# Mutating a minibinder against a PadR family regulator

The starting design was a helical minibinder of 63 residues, and its target was a PadR family transcriptional regulator from a Gemmatimonadota bacterium.

Target sequence: MVTSSPSSGRGESRMPKESLGEFEALVLLAALRLGHEAYGLLIAEEIKAIAGRATARASVYVTLRRLEKKGLITTRHEKPEDAPNGKPRRFVQVEPEAVVLVGESRRALQRMWSGIEDVLGDA

Starting binder sequence: SRREAFRKILSQMSPEDFEELSEVAAEYAAGKLSETDAELFKETFDDDEEAEAFVAYVREVLQ

The two are predicted to dock like this:
Amino acid sequence: MVTSSPSSGRGESRMPKESLGEFEALVLLAALRLGHEAYGLLIAEEIKAIAGRATARASVYVTLRRLEKKGLITTRHEKPEDAPNGKPRRFVQVEPEAVVLVGESRRALQRMWSGIEDVLGDA
Amino acid sequence: SRREAFRKILSQMSPEDFEELSEVAAEYAAGKLSETDAELFKETFDDDEEAEAFVAYVREVLQ
Repeated sequence: MVTSSPSSGRGESRMPKESLGEFEALVLLAALRLGHEAYGLLIAEEIKAIAGRATARASVYVTLRRLEKKGLITTRHEKPEDAPNGKPRRFVQVEPEAVVLVGESRRALQRMWSGIEDVLGDA
Repeated sequence: SRREAFRKILSQMSPEDFEELSEVAAEYAAGKLSETDAELFKETFDDDEEAEAFVAYVREVLQ
């Protein structure tokens, strides 16, 4: 067996030890699709509507907490005076690092898909 | 029923997300969440039955 050390062409780039989970990527994509109006309920609805995946709001909630701890999103709580029903929303902003990670995940999957479309039933 | 609500939650979450939700539920049950965060926690469930089932589960496991 032969091993080799890969060398990076750009120096500083390396994969984070904590790659995106599948659901984390879906949450980030949904937030990007919704833009500045993104918050937990709409994110769950967007995932169901676009990806066809039944999605509990609680799953989105804990995922957003994890993403925020990782610095991949920031949140802004709606001010109580702007929430007439007294239920302020937590709006989500996707950080540039998260956009990069989602793009890398998509490209990796696309490379693995290449050449097996027939097996995957792409008809 | 509480069993049905609990099953629904399990069917929609990864084990990692389930564990994290359990940690938040423990903070909720202990009164450690702010009023706003406690309300947000409860509103993340589809209905009160699901929320009650999950909190009861966490309280049972912690004993």

All structures were predicted, and each change in binding was judged by a computed interface score rather than by experiment.

The binder's second helix lay along a target helix, with L21 against target A58 and V62, and V24 against target Y61 and R65. Binder D17 and E20 both formed salt bridges with target R66. From the third helix, binder T44 touched target R57, A58 and Y61, while binder D37 and L40 reached target R90 on a strand. Each step mutated the template, meaning the best design up to that point.

## 1. M13F/E16K/E43D

M13F/E16K/E43D was inferior to the starting design by the score. Binder M13 had rested on target S59, binder E43 had made a backbone hydrogen bond to target R57, and binder E16 had no stable partner. The variant could not be placed reliably, so the cause remained open and the template was kept.

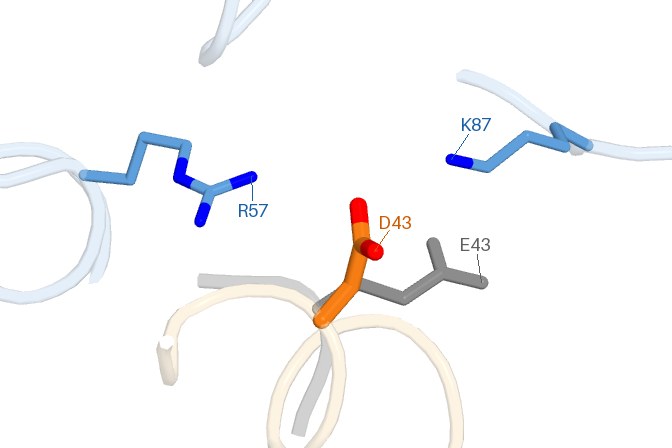
E43D is shown near target R57 and K87, with the old side chain gray, the new one orange and target residues blue. Here and below, any dashes link polar atoms that lie close in one sampled model; the text follows the consensus of the predictions, so the two can differ.

## 2. M13F/E20L/D37H

By the score, M13F/E20L/D37H was far inferior, and it was discarded. It removed the acids that had paired with target R66 and R90, and again put a ring beside target S59. Losing both salt bridges may have been costly, but no dependable pose emerged to support that reading.

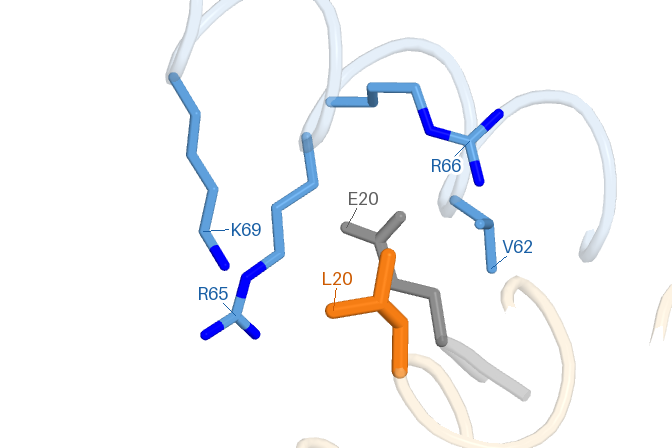
E20L is shown with target V62, R65, R66 and K69.

## 3. T44A

T44A proved far superior by the score and became the template. Threonine in the binder's third helix had pressed against target R57, A58 and Y61. Alanine kept the last two contacts and added a hydrogen bond between its backbone and that of target A58. Binder L21 also reached target Y61, although binder D46 lost its salt bridge to target R57. The smaller side chain probably let the two backbones settle closer together.

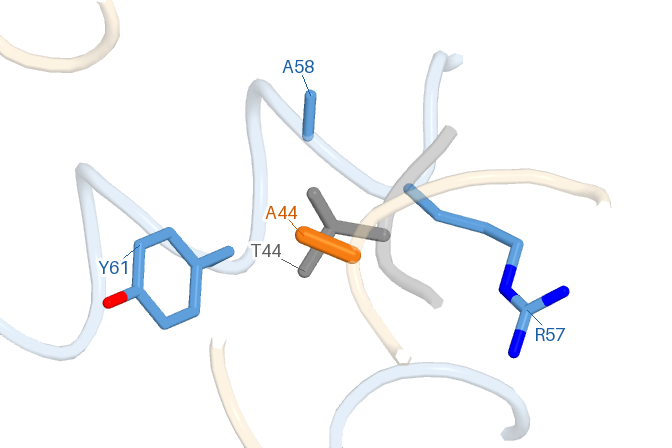
T44A is shown with target R57, A58 and Y61.

## 4. E20R/F41W

The pair E20R/F41W scored as far inferior and was dropped. In the template, binder E20 paired with target R65 and R66, and binder F41 leaned on target Y61. Charge repulsion or crowding by the larger ring could have been responsible, but the variant's placement was too uncertain to tell.

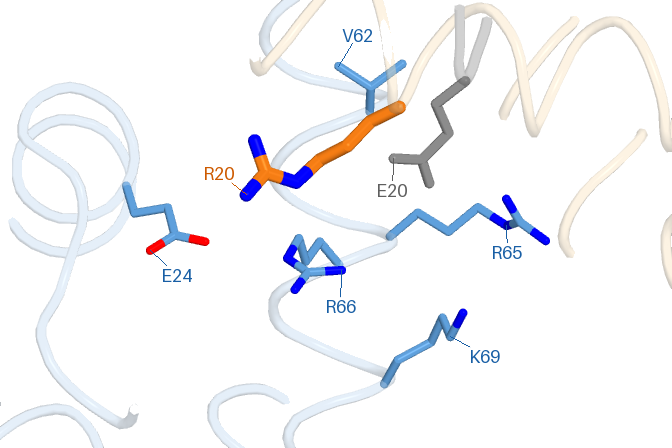
E20R is shown with target V62, R65, R66 and K69.

## 5. S1G/T36F/L40Q

S1G/T36F/L40Q was superior by the score and was carried forward. Binder T36 had touched only target H77, whereas phenylalanine also covered target P88 and R90. Binder Q40 gave up leucine's contact with target H77, stayed against R90 and hydrogen-bonded to the backbone of P88. Binder position 1 made no lasting contact in either form. A broad ring beside a polar amide plausibly suited this mix of flat side chains and exposed backbone, though neither was tested alone.

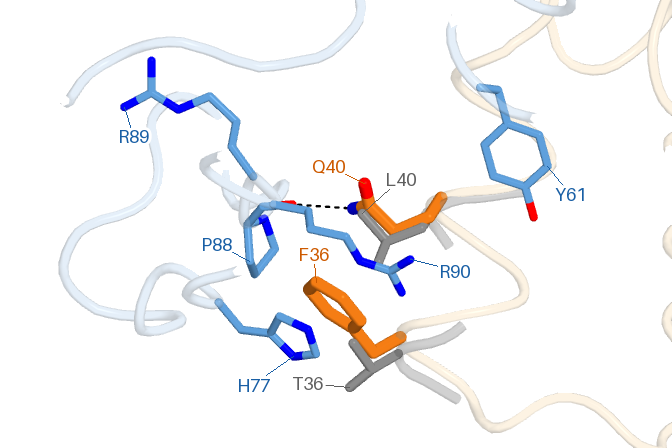
L40Q and T36F are shown with target Y61, H77, P88, R89 and R90.

## 6. M13Q/F36M/E39M

The score rated M13Q/F36M/E39M inferior, leaving the template unchanged. Binder Q13 hydrogen-bonded to target S59 but lacked methionine's packing on target A58. Binder M36 held target H77 and P88 without reaching R90, and binder M39 traded a salt bridge with target K87 for nonpolar contact. The bond from binder Q40 to target P88 also disappeared, so several small losses may have added up.

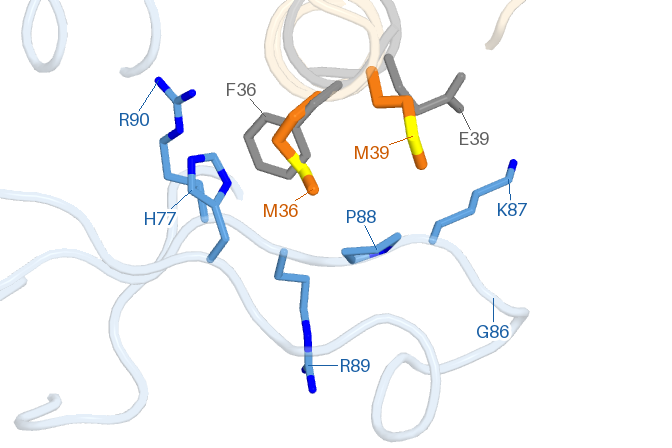
F36M and E39M are shown with target H77, K87, P88 and R90.

## 7. E20R/F41V

E20R/F41V came out far inferior by the score and was rejected. The binder lost the acid facing target R66 and the ring against target Y61, and no trustworthy pose was found. As in step 4, the two positions changed together, so their effects could not be separated.

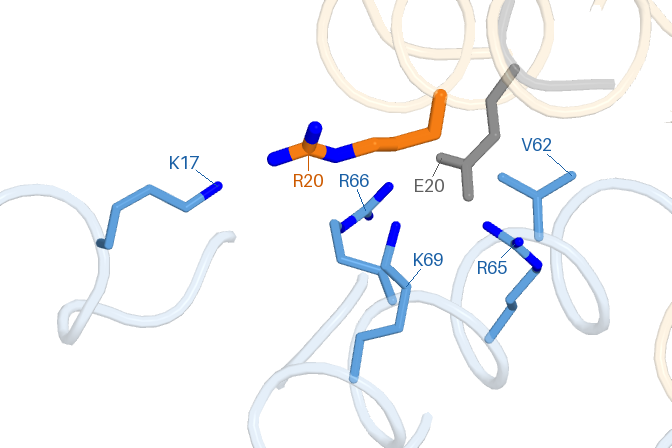
E20R is shown with target V62, R65, R66 and K69.

## 8. L21I

On its own, L21I was inferior by the score, so leucine stayed. In the binder's second helix, leucine had spanned target A58, Y61 and V62, but isoleucine reached only V62. Binder Q12 and M13 also lost contacts with target S59. The two isomers are similarly hydrophobic, which pointed to shape: a branch close to the backbone apparently filled this site less well.

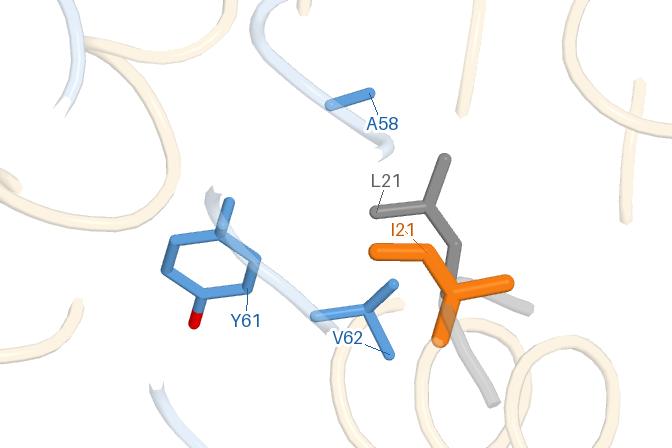
L21I is shown with target A58, Y61 and V62.

## 9. D37E/E43M

With D37E/E43M, the design was superior by the score, and it replaced the template. The longer acid at binder position 37 preserved the salt bridge to target R90. Binder M43 lay against target K87, where glutamate had formed a salt bridge. Methionine can cover the hydrocarbon stem of a lysine, but the contacts did not clearly explain the gain.

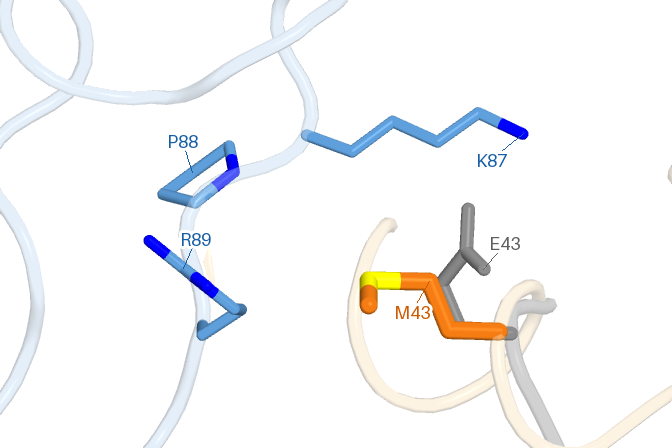
E43M is shown with target K87, P88 and R89.

## 10. Q12Y/E20W/F36E

Q12Y/E20W/F36E was far inferior by the score and went no further. Binder Q12 had touched target A54 and A56 and made hydrogen bonds to A56 and S59. Binder E20 had paired with target R66, and binder F36 had covered the patch around target P88. Three separate contact areas were altered at once, and the prediction settled on no convincing arrangement.

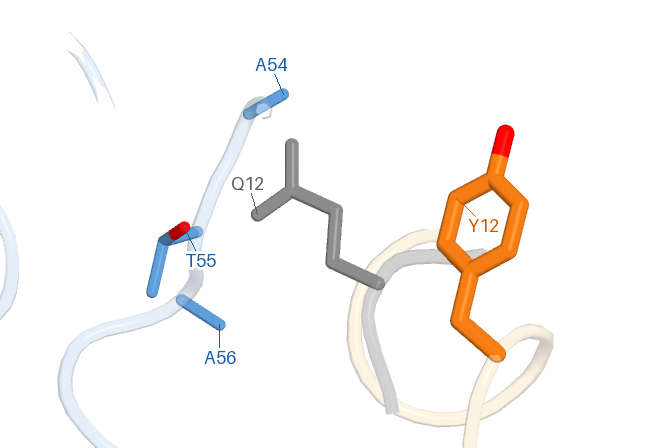
Q12Y is shown with target A54, T55 and A56, with the variant overlaid on the earlier design's pose.

## 11. E16K/D47S/V61N

E16K/D47S/V61N was about level with the template by the score and was not adopted. None of these binder positions had been in regular contact with the target, and 47 and 61 remained clear of it. Binder K16 now lay against target R66, where packing may have offset the repulsion of like charges. Binder E37 gained a salt bridge to target R65, without evident benefit.

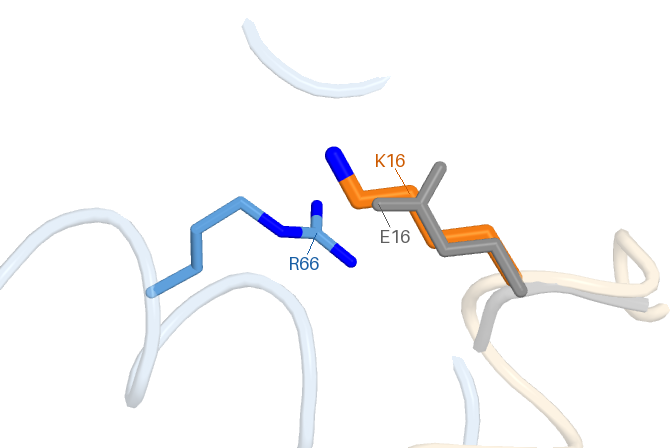
E16K is shown with target R66.

## 12. Q12R/M13V/E20R

The score found Q12R/M13V/E20R roughly equivalent, so the template stood. Binder R12 only grazed target A56 and S59, and binder V13 kept target S59 but lost A58. Binder R20 still rested on target V62, without the salt bridge to R66, while binder D48 newly paired with target K87. Arginine was therefore tolerable at position 20 in this setting, which suggested that replacing binder F41 had contributed to the losses in steps 4 and 7.

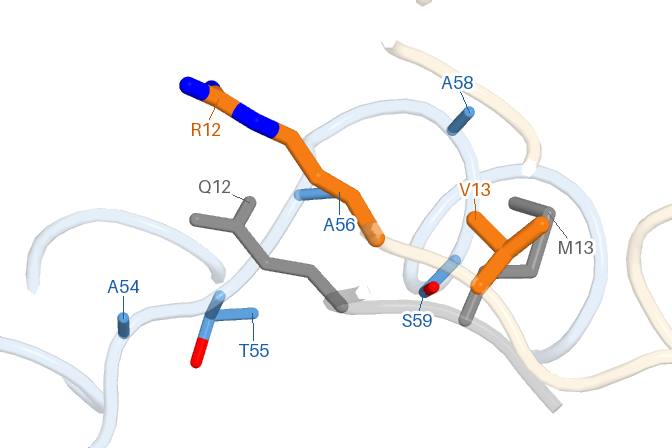
Q12R and M13V are shown with target A54, A56, A58 and S59.

## 13. L10K/E16K/D17E

L10K/E16K/D17E ranked as superior by the score and became the new template. Binder E17 exchanged aspartate's salt bridge with target R66 for a hydrogen bond to target S59, while staying against V62. Binder K16 again met target R66, and binder position 10 stayed out of contact. Since E16K had brought no net gain in step 11, the longer reach of E17 was a plausible contributor, though it was not isolated.

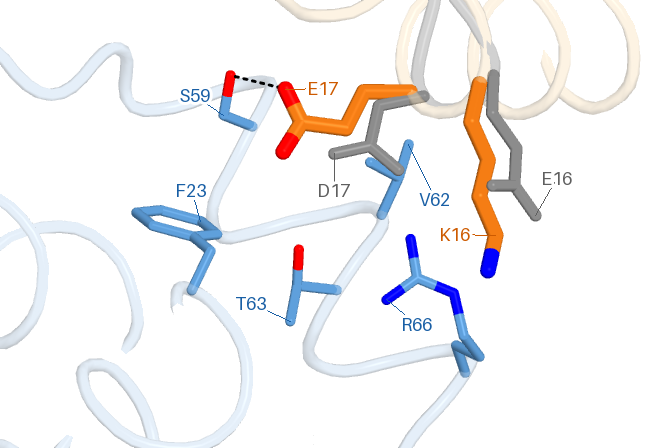
D17E and E16K are shown with target S59, V62, T63 and R66.

## 14. E17D/E39G/A44L

By the score, E17D/E39G/A44L was inferior, and it was set aside. Binder D17 returned to target R66 and let go of S59. Binder G39 lost only a glancing contact with target K87, though glycine also tends to destabilize helices. Binder L44 touched target R57 but lacked alanine's backbone bond to A58, and binder F41 parted from target Y61. The added bulk may have held the chains apart, as threonine had seemed to do.

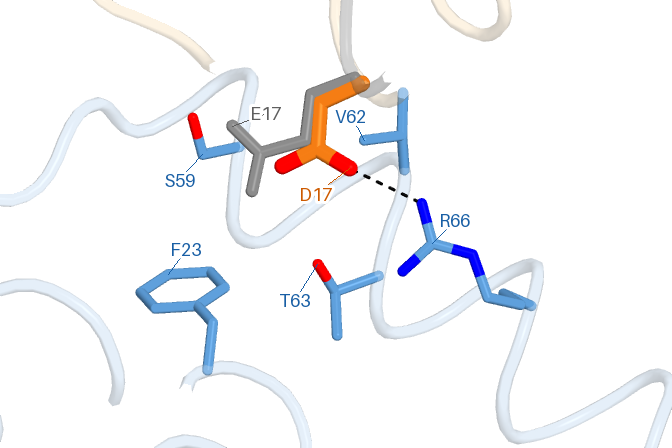
E17D is shown with target S59, V62, T63 and R66.

## 15. E17Q/A44I/F45Q

E17Q/A44I/F45Q turned out far inferior by the score and was not kept. Binder Q17 retained glutamate's contacts with target S59 and V62. Binder I44 still touched target A58 and Y61, but the backbone bond to A58 was gone. In the following binder loop, Q45 lost phenylalanine's backbone bond to target R57, and D46 lost its salt bridge to that residue. The damage thus appeared to center on binder positions 44 and 45.

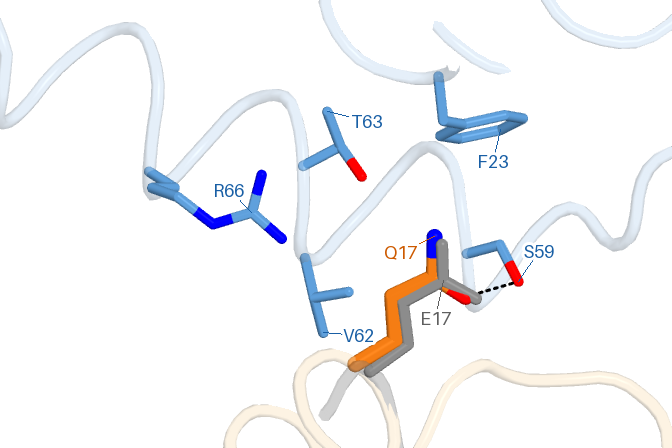
E17Q is shown with target S59, V62, T63 and R66.

## 16. V24R/F36N

The double mutation V24R/F36N was inferior by the score, and the template held. Binder R24 added a hydrogen bond to target Y61 but put a positive charge beside target R65. Binder N36 hydrogen-bonded to target H77 while giving up P88 and R90. Binder E37 also lost its salt bridges to target R65 and R90. The new hydrogen bonds apparently did not repay the lost packing and charge pairing.

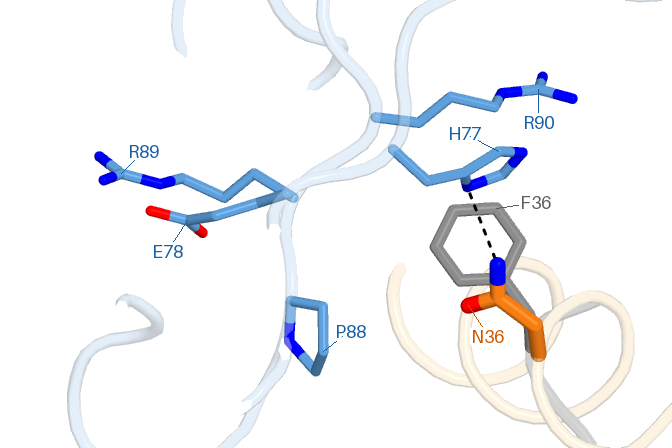
F36N is shown with target H77, P88, R89 and R90.

## 17. L21F/Q40R/M43K

L21F/Q40R/M43K was judged far inferior by the score and was discarded. Binder F21 touched the same target residues as leucine had. Binder R40 lost the bond to the backbone of target P88 and sat close to target R90, while binder K43 only brushed target K87 and its surroundings. Adding positive charges to face an already basic surface was a likely cause, although strain from the larger ring could not be excluded.

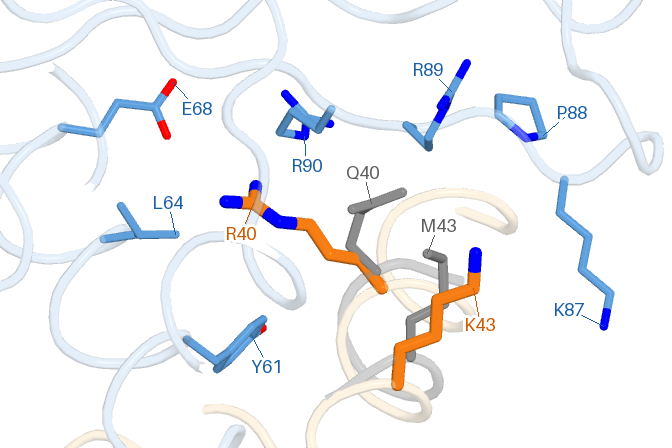
Q40R and M43K are shown with target Y61, K87, P88 and R90.

## 18. M13Y/V24D/F36Q

The score placed M13Y/V24D/F36Q as far inferior, so the template remained. Binder M13 had packed against target A58, binder V24 against target Y61 and R65, and binder F36 against target H77, P88 and R90. All three became more polar, which may have weakened that packing, but there was no credible pose to examine.

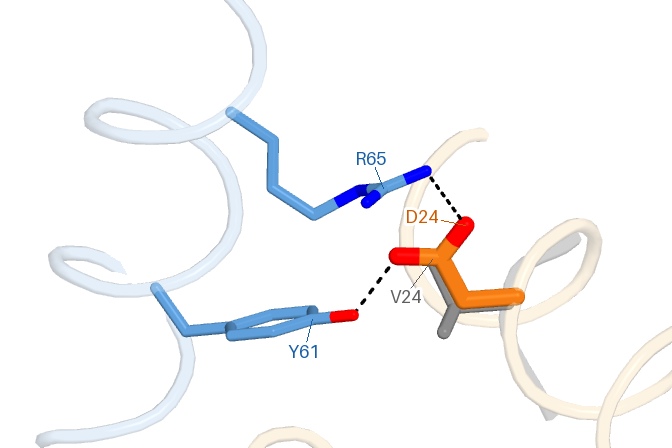
V24D is shown with target Y61 and R65.

## What this target wanted from a binder

The best design came from step 13 and carried S1G/L10K/E16K/D17E/T36F/D37E/L40Q/E43M/T44A. It was far superior to the start by the score, and its interface was predicted with confidence.

Final binder sequence: GRREAFRKIKSQMSPKEFEELSEVAAEYAAGKLSEFEAEQFKMAFDDDEEAEAFVAYVREVLQ

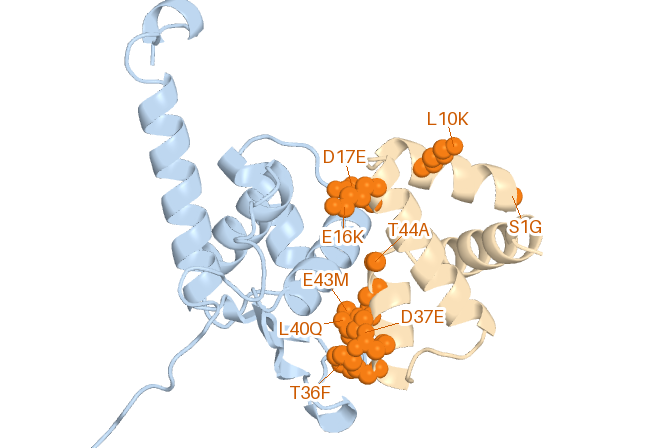
The whole final complex is shown with the target pale blue, the binder pale orange and the side chains that differ from the start as orange spheres.

The predictions favored a close, nonpolar fit around target A58, Y61 and V62. Single mutations gave the clearest evidence: binder position 44 preferred a small alanine, apparently allowing a backbone bond to target A58, and position 21 preferred leucine to isoleucine. Binder V24 and F41 completed the packing on target Y61, while binder F45 and D46 held target R57.

Evidence for the rest came from combined mutations. At target H77, P88 and R90, the predictions favored an aromatic ring at binder position 36 and a neutral hydrogen-bonding amide at 40, with methionine at 43 against target K87. Glutamate suited binder position 17, reaching target S59, and position 37, pairing with target R65 and R90. Binder E20 paired with target R66, but it could be replaced in one setting.

The predictions disfavored designs with more bulk at binder position 44, a replacement for F36 or F41, a charge at 24, or positive residues at 40 and 43. Positive charge was tolerated at binder position 16, so its cost seemed to depend on where it sat.